# Point mutations in a minibinder against a Knr4/Smi1-like domain-containing protein

The target was a Knr4/Smi1-like domain-containing protein from Alcaligenaceae.

Target sequence: MDLLKSFTDIAQKAGFELPPELAAWYGEGVAHADADTPAMADVYDFEWISPEQCQQVIDEWLNPEAQDGIRFFPFAESGAGDAYCLVRLADGRQGVSMVWHDDDENDIEYDSFADFVAGTYLASYANLSYLGDDTQEIGKAMRASLEVTAPALPEHHAKIISAPARLSVQKRTFRTGPKAKPETVPSLLPQEDAENGAERFKRSSPIWFTVVARWDIE

Starting binder sequence: MKLDIDEEEYGDVLQASQRVLYNIVRLRKLLRKFPGSADRAEWARELAGYQAERAILARIMREWKKQN

Modelled complex:
Amino acid sequence: MDLLKSFTDIAQKAGFELPPELAAWYGEGVAHADADTPAMADVYDFEWISPEQCQQVIDEWLNPEAQDGIRFFPFAESGAGDAYCLVRLADGRQGVSMVWHDDDENDIEYDSFADFVAGTYLASYANLSYLGDDTQEIGKAMRASLEVTAPALPEHHAKIISAPARLSVQKRTFRTGPKAKPETVPSLLPQEDAENGAERFKRSSPIWFTVVARWDIE
Amino acid sequence: MKLDIDEEEYGDVLQASQRVLYNIVRLRKLLRKFPGSADRAEWARELAGYQAERAILARIMREWKKQN
């Protein structure tokens, strides 16, 4: 409960209304790294941040004074410290972006938080090797993750990401390109199906924007 | 950054990135599950090291995609 109040206060000051899915997860205490099974648990390269971390990222880096009028609400981080954000550009265009900590070129890839959630699950399904090599345990973990995540999503999004997880995790070939060495990895979907599914949730044309890197702020 | 790596070498970088991410996930779970462990400081140090490595690998992957 305190999580929802804290993030609502931060979001309002940053100029955002929380997406209904995210508000529901904050209210349930599942958009939190310490939850037993967080919403979006075990998806690729994603970890919830605390209200204190969120405010610190805004105060020290992702604020309109430092970023030419762009507003941000950071809600999660990558393993490299990149910030997953709701973003509103100075001209009013908005969506969801992963903002690189070390690159000034960034883009809004998703129009809505629900699209971001669905695209992230589908993209993860191609190569689950970051969860180890036990196909049964990986399958159990992904189904547990979806049991927490799916109820707050729009029906279409929940259905599309849940259907593959009802199948067994299988070892499948994965490659980064036709000349790359193939790997056998645990997966919930063939690589092409996962990638095509994830692309359907992205904008057809990403919205590019520039961010001043954190260490360049004076 | 100019990268002189080919598609096979890019695949090796991605494979390394997956292994690093596995350790980040593992250490984050350990820190969450065992907050009173005597090993907390060591796990936090290891996590910071993997996070730094993840950042390097992610930058290589991002720069390769810009060029290819």
């Amino acid at each position: 409960m305190d999580l929802l109040k804290s993030f609502t206060d931060i979001a309002q000051k940053a100029g955002f209304e929380l997406p209904p899915e995210l508000a529901a997860w904050y209210g349930e205490g599942v958009a939190h790294a310490d939850a037993d099974t967080p919403a979006m648990a075990d998806v690729y390269d994603f970890e919830w941040i605390s209200p204190e971390q969120c405010q610190q990222v805004i105060d020290e880096w992702l604020n309109p004074e430092a970023q030419d009028g762009i507003r941000f609400f950071p809600f999660a981080e990558s393993g490299a410290g990149d910030a997953y954000c709701l973003v509103r550009l100075a001209d009013g265009r908005q969506g969801v972006s992963m903002v690189w900590h070390d690159d000034d070129e960034n883009d809004i890839e998703y129009d809505s938080f629900a699209d971001f959630v669905a695209g992230t699950y589908l993209a993860s399904y191609a190569n689950l090797s970051y969860l180890g090599d036990d196909t049964q345990e990986i399958g159990k973990a992904m189904r547990a993750s979806l049991e927490v995540t799916a109820p707050a999503l729009p029906e279409h999004h929940a259905k599309i990401i849940s259907a593959p997880a009802r199948l067994s995790v299988q070892k499948r070939t994965f490659r980064t390109g036709p000349k790359a060495k193939p790997e056998t990895v645990p997966s919930l979907l063939p690589q092409e199906d996962a990638e095509n599914g994830a692309e359907r949730f992205k904008r057809s044309s990403p919205i590019w924007f520039t961010v001043v890197a954190r260490w360049d702020i004076e | 950054m100019k990268l002189d790596i080919d598609e096979e070498e890019y695949g090796d970088v991605l494979q390394a990135s997956q292994r690093v991410l596995y350790n980040i996930v593992r250490l984050r779970k350990l820190l969450r599950k065992f907050p009173g462990s005597a090993d907390r400081a060591e796990w936090a140090r290891e996590l910071a090291g993997y996070q730094a490595e993840r950042a390097i690998l992610a930058r290589i992957m991002r720069e390769w995609k810009k060029q290819n």

All structures and effects on binding described here were predicted computationally, and none was measured.

(1) Binder mutation L21->N was expected to hurt binding severely relative to the starting design. L21, in helix 1, had rested against target Y44, D45 and Y130, whereas the asparagine candidate could not be placed reliably on the target. A small polar amide was probably a poor substitute for a hydrocarbon side chain beside the aromatic rings. The starting design remained the running best.

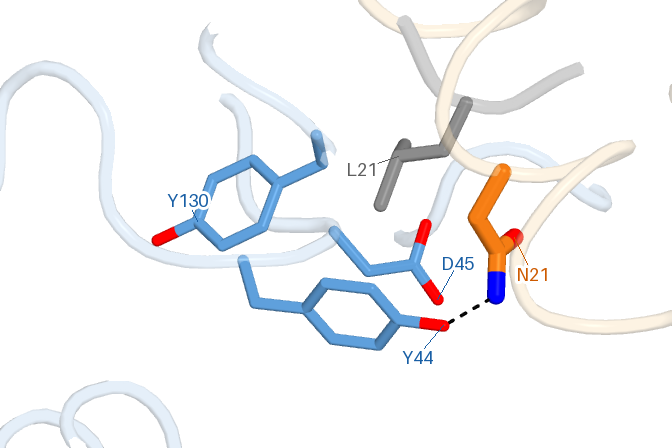
Binder mutation L21->N beside target Y44, D45 and Y130, with the old side chain in gray, the new one in orange and target residues in blue. Each close-up shows one of several predicted models, with close polar atoms joined by dashes; the text follows the consensus of the predictions, so the two can differ.

(2) R62->V, in helix 2 of the binder, gave a far poorer predicted binder. The arginine had lain against target W100 and formed salt bridges with target D102 and D103. With valine, no dependable binding arrangement emerged, plausibly because a short, neutral side chain could not pair with this acidic loop. R62 was retained.

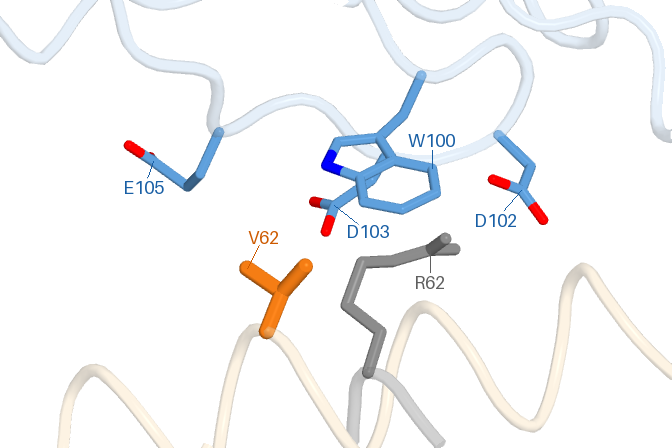
R62->V with target W100, D102, D103 and E105.

(3) The candidate carrying Q18->M was a better predicted binder and became the running best. Binder Q18 had hydrogen-bonded to target N127 and S129; methionine instead fitted against target Y44, N127 and Y130. Elsewhere in helix 1, binder E7 gained contact with target A180, including a hydrogen bond to its backbone. Covering the tyrosines with a flexible, nonpolar side chain appeared to be worth more than the glutamine's hydrogen bonds.

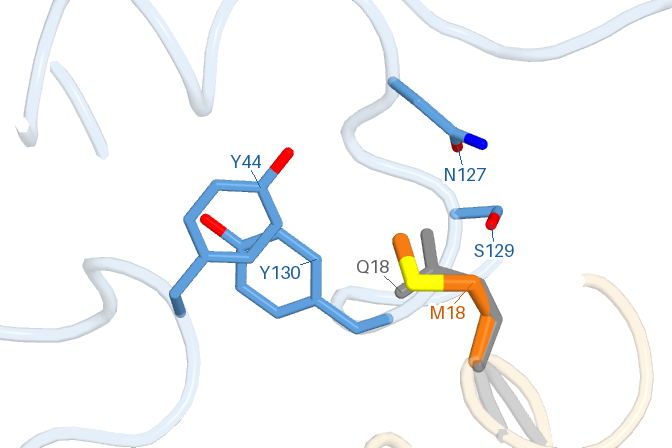
Q18->M among target Y44, N127, S129 and Y130.

(4) A44->Q, in binder helix 2, was expected to help, and it was carried forward with M18. Neither alanine nor glutamine at this position touched the target consistently, so the contacts did not explain the gain.

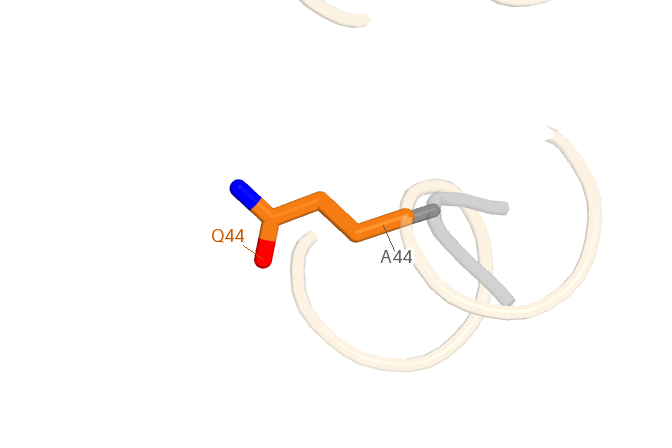
A44->Q, with no target residue near enough to be drawn.

(5) With E7->L, the design became a much poorer predicted binder. Binder E7 had hydrogen-bonded to the backbone of target G177, K179 and A180. Leucine still lay against K179 and A180, but its side chain could form no hydrogen bonds, which probably loosened the hold on this loop. Binder Q15 also lost contact with target E183. The mutation was dropped.

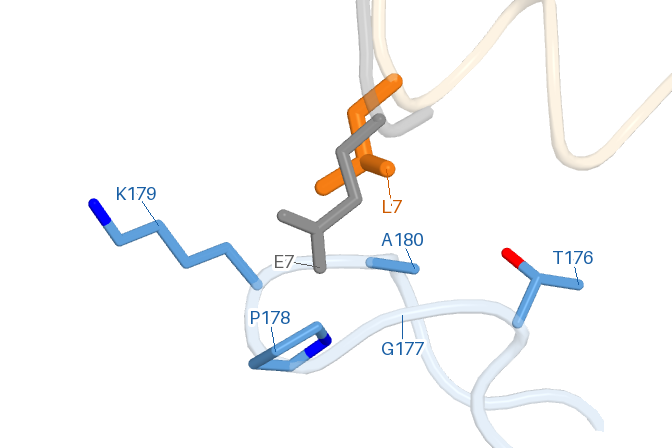
E7->L beside the target loop from T176 to A180.

(6) The charge reversal R32->E, in binder helix 1, was expected to hurt greatly and was not kept. Arginine had hydrogen-bonded to the backbone of target A33, contacted target D34 and formed a salt bridge with target E47. Glutamate only grazed D34, and the salt bridge from binder R28 to target E77 disappeared as well. Repulsion from this acidic surface was a likely cause.

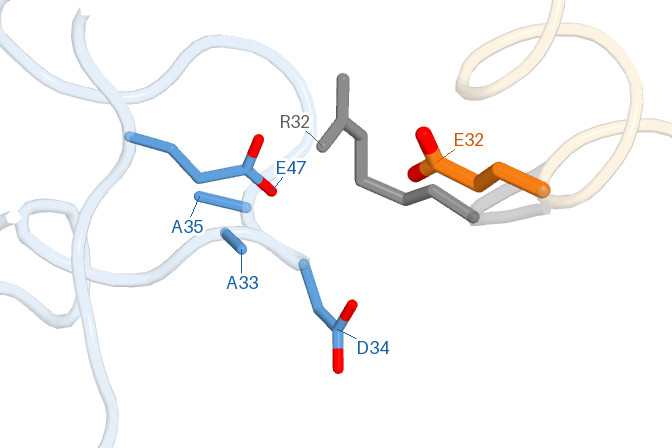
R32->E with target A33, D34, A35 and E47.

(7) R62->M produced a far poorer predicted binder than the running best. Binder R62 had engaged target W100, D102 and D103, while the position of the methionine candidate on the target was uncertain. Taken with the valine result, this suggested that a longer nonpolar chain could not replace the positive charge facing the aspartates. Arginine stayed.

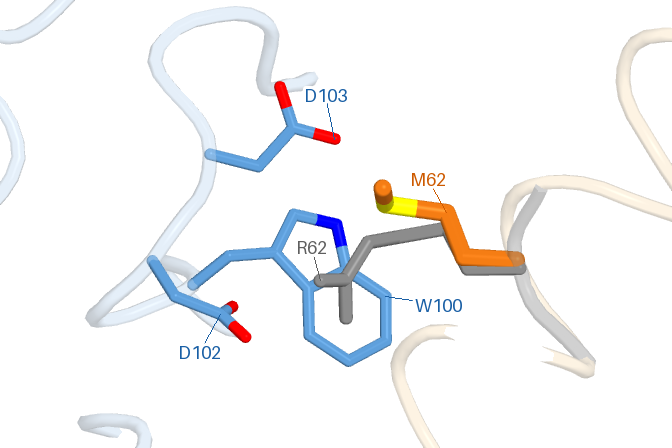
R62->M laid onto the earlier design's pose, with target W100, D102 and D103.

(8) L14->Y, in binder helix 1, was expected to help greatly. In the running best, leucine had contacted only target T176, although it had also reached target F174 in the starting design. Tyrosine lay against both, and its broad ring probably made a better partner for the phenylalanine. This candidate, carrying Y14, M18 and Q44, became the running best.

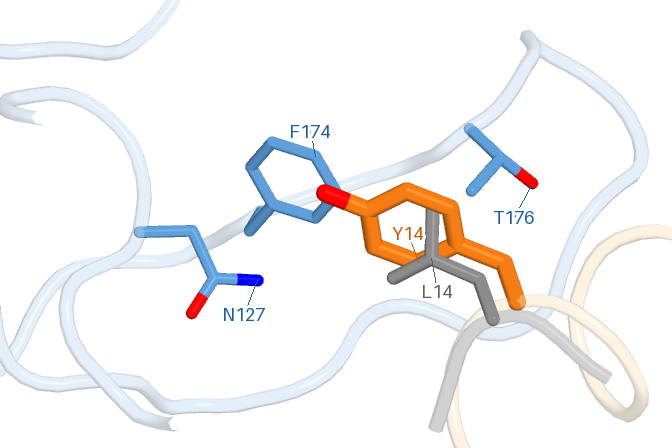
L14->Y near target N127, F174 and T176.

(9) R40->A was expected neither to help nor to hurt appreciably. This position in binder helix 2 made no lasting contact with the target as either residue, consistent with a side chain that contributed little to the interface. The running best was unchanged.

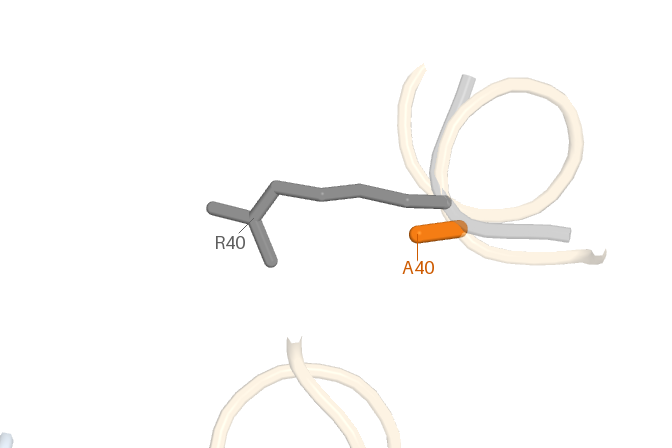
R40->A, with no target residue within drawing distance.

(10) The Q15->R candidate was a comparable predicted binder and was not adopted. Both glutamine and arginine at this binder position leaned against target E183. No salt bridge appeared despite the opposite charges, which may explain why the added charge brought no clear benefit.

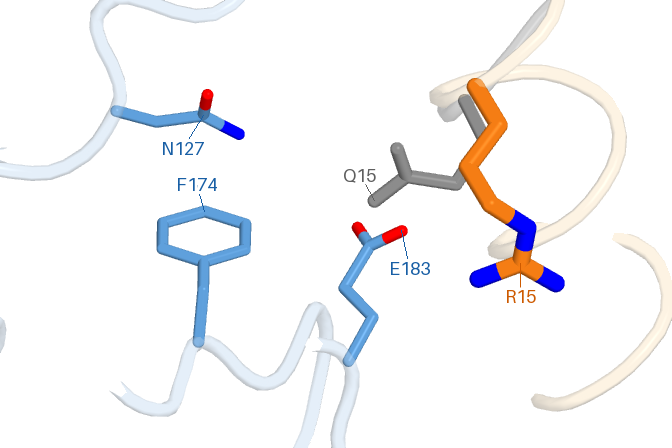
Q15->R with target N127, F174 and E183.

(11) A much poorer predicted binder resulted from M18->K. Lysine kept the contacts with target N127 and Y130 but lost target Y44. Binder R54 also lost its hydrogen bond to that tyrosine, and binder R54 and A55 both parted from target A80. New salt bridges from binder R28 to target D45 and E47 did not compensate. The aromatic patch seemed to tolerate a charged group badly, and M18 was kept.

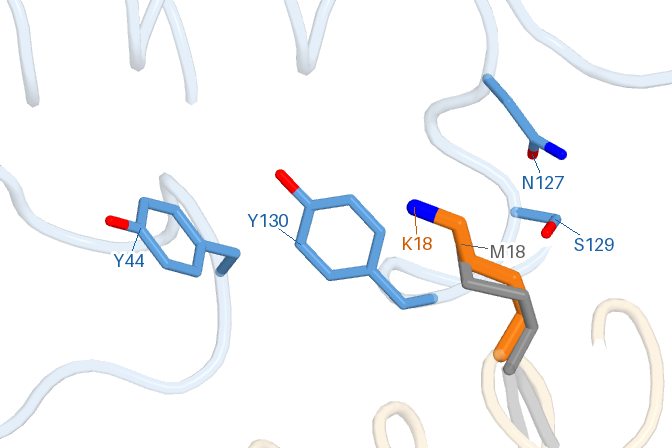
M18->K among target Y44, N127, S129 and Y130.

(12) E7->L, now made in the running best that contained Y14, was again expected to hurt, though less sharply than before. Leucine touched target K179 and A180 but gave up the hydrogen bonds to their backbone and the contact with target G177. Binder R28 gained a salt bridge with target E47, while binder K66 lost one with target E105. The repeated result supported a role for hydrogen bonding by E7, which was retained.

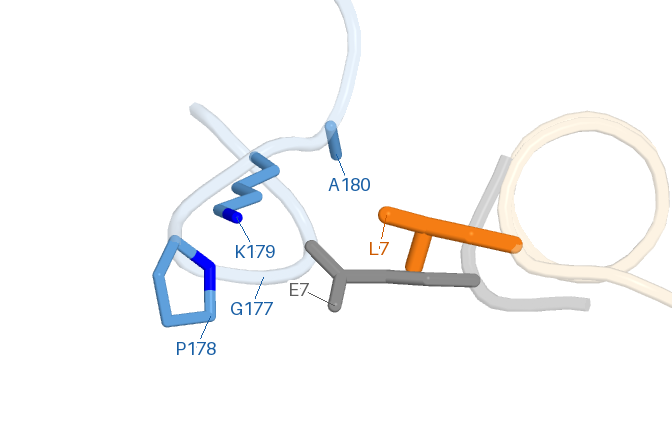
E7->L beside target G177, P178, K179 and A180.

(13) R59->K, in binder helix 2, left predicted binding about the same. Lysine preserved the hydrogen bond to the backbone of target D102 but not the salt bridge to its side chain. That bridge therefore appeared dispensable, at least while the position stayed basic. The running best kept R59.

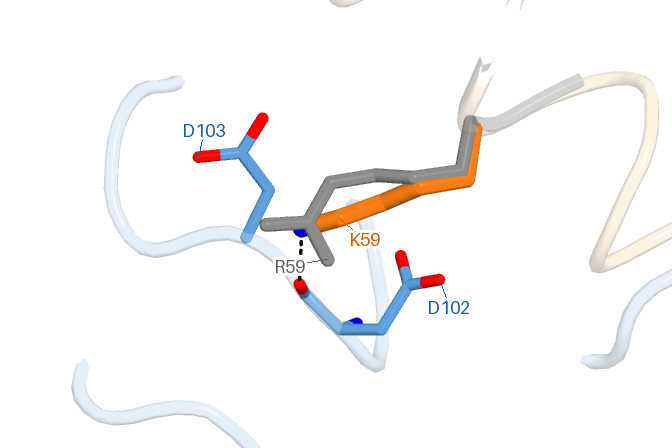
R59->K with target D102 and D103.

(14) With R54->Y, the candidate was about as good a predicted binder as the running best, which it did not replace. Binder R54 had a hydrogen bond to target Y44, a salt bridge with target D45 and a contact with target A80, whereas tyrosine simply rested against D45. The contacts did not reveal why these losses were tolerated.

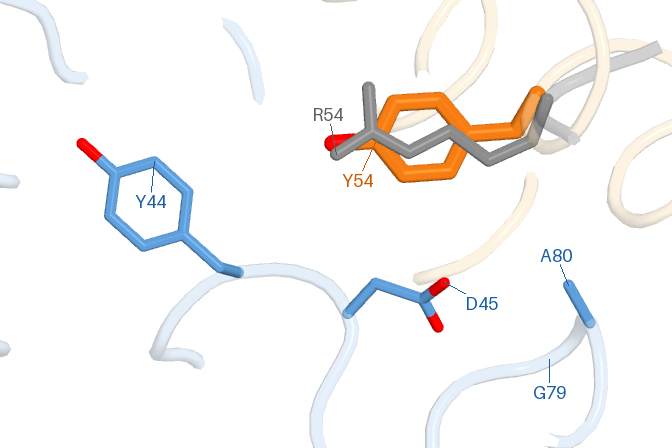
R54->Y near target Y44, D45, G79 and A80.

(15) I24->N, in binder helix 1, was expected to hurt and was set aside. Both residues only brushed target G79, and binder R28 gained a salt bridge with target E47, so the contacts offered no clear cause. Asparagine, being polar and less favorable in helices, may have weakened the binder's own fold.

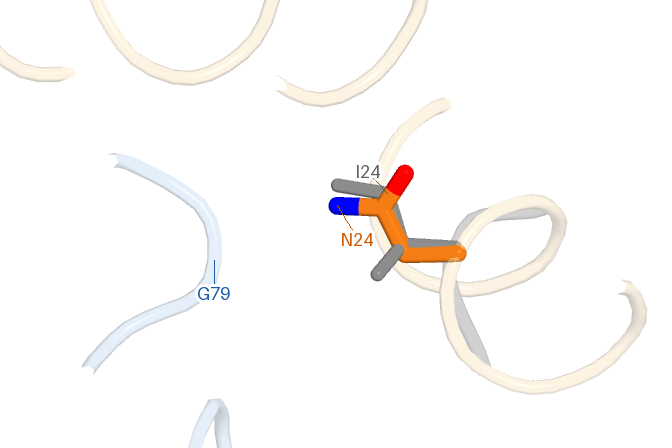
I24->N beside target G79.

(16) M18->V made the design a poorer predicted binder. Valine touched target S129 and Y130 but no longer reached target Y44 or N127, suggesting that the position needed length as well as nonpolar character. Like glutamine and lysine, it lacked the contact with target Y44 made by methionine, which stayed in the binder.

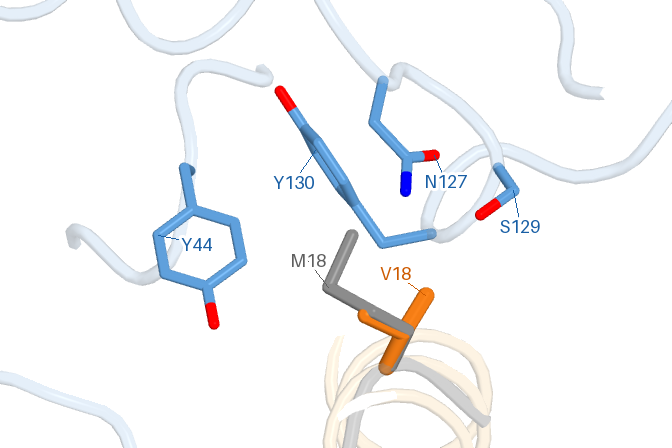
M18->V among target Y44, N127, S129 and Y130.

(17) L21->Y was expected to hurt badly. Tyrosine kept the leucine's contacts with target Y44, D45 and Y130 and added hydrogen bonds to the backbone of target D45 and F46, but binder Q51 lost contact with target G79. The larger ring may have disturbed the fit nearby. Together with the asparagine result, this pointed to a site suited to a medium-sized nonpolar residue, and L21 was kept.

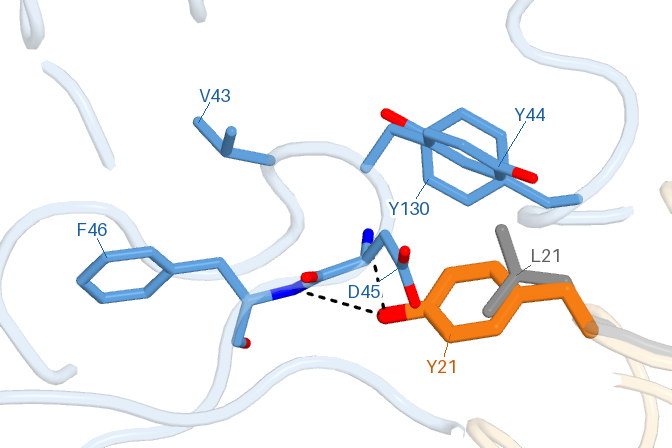
L21->Y with target V43, Y44, D45, F46 and Y130.

(18) The Y14->I candidate was a poorer predicted binder and was not carried forward. Isoleucine at this binder position held on to target T176 but lost target F174. As with leucine, a smaller aliphatic side chain seemed less able than tyrosine to span both residues.

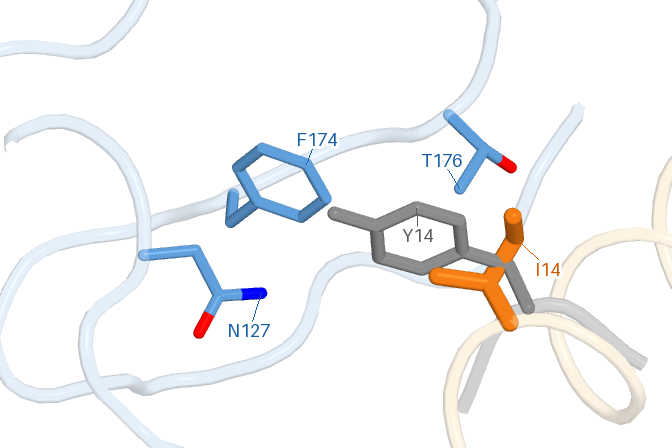
Y14->I near target N127, F174 and T176.

The best design overall combined L14->Y, Q18->M and A44->Q. It was a far better predicted binder than the starting design, and its interface was modelled with confidence.

Final binder sequence: MKLDIDEEEYGDVYQASMRVLYNIVRLRKLLRKFPGSADRAEWQRELAGYQAERAILARIMREWKKQN

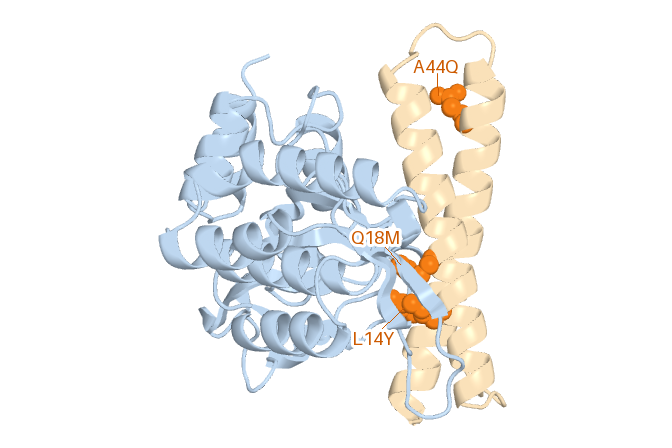
The final complex, with the target in pale blue, the binder in pale orange and side chains that differ from the start as orange spheres.

Overall, the predictions favored a binder whose helix 1 met the target's aromatic residues with well-fitted, largely nonpolar side chains: an aromatic ring at position 14 for target F174 and T176, a long uncharged chain at 18 for target Y44, N127 and Y130, and leucine at 21 for the same tyrosines. Binder Y10 and Y22 extended this face but were not varied. Around it, the predictions favored a hydrogen-bond acceptor at binder position 7 for the backbone of target K179 and A180, arginine at 32 near target D34 and E47, and arginine at 62 for target W100, D102 and D103. Binder I24 and Q44 were preferred for reasons the contacts did not show, while positions 15, 40, 54 and 59 each tolerated the substitution tried. The binder changes to avoid, as modelled, were polar, charged or short residues at 18, polar or bulky residues at 21, aliphatic residues at 7 or 14, and loss of the positive charge at 62 or its reversal at 32.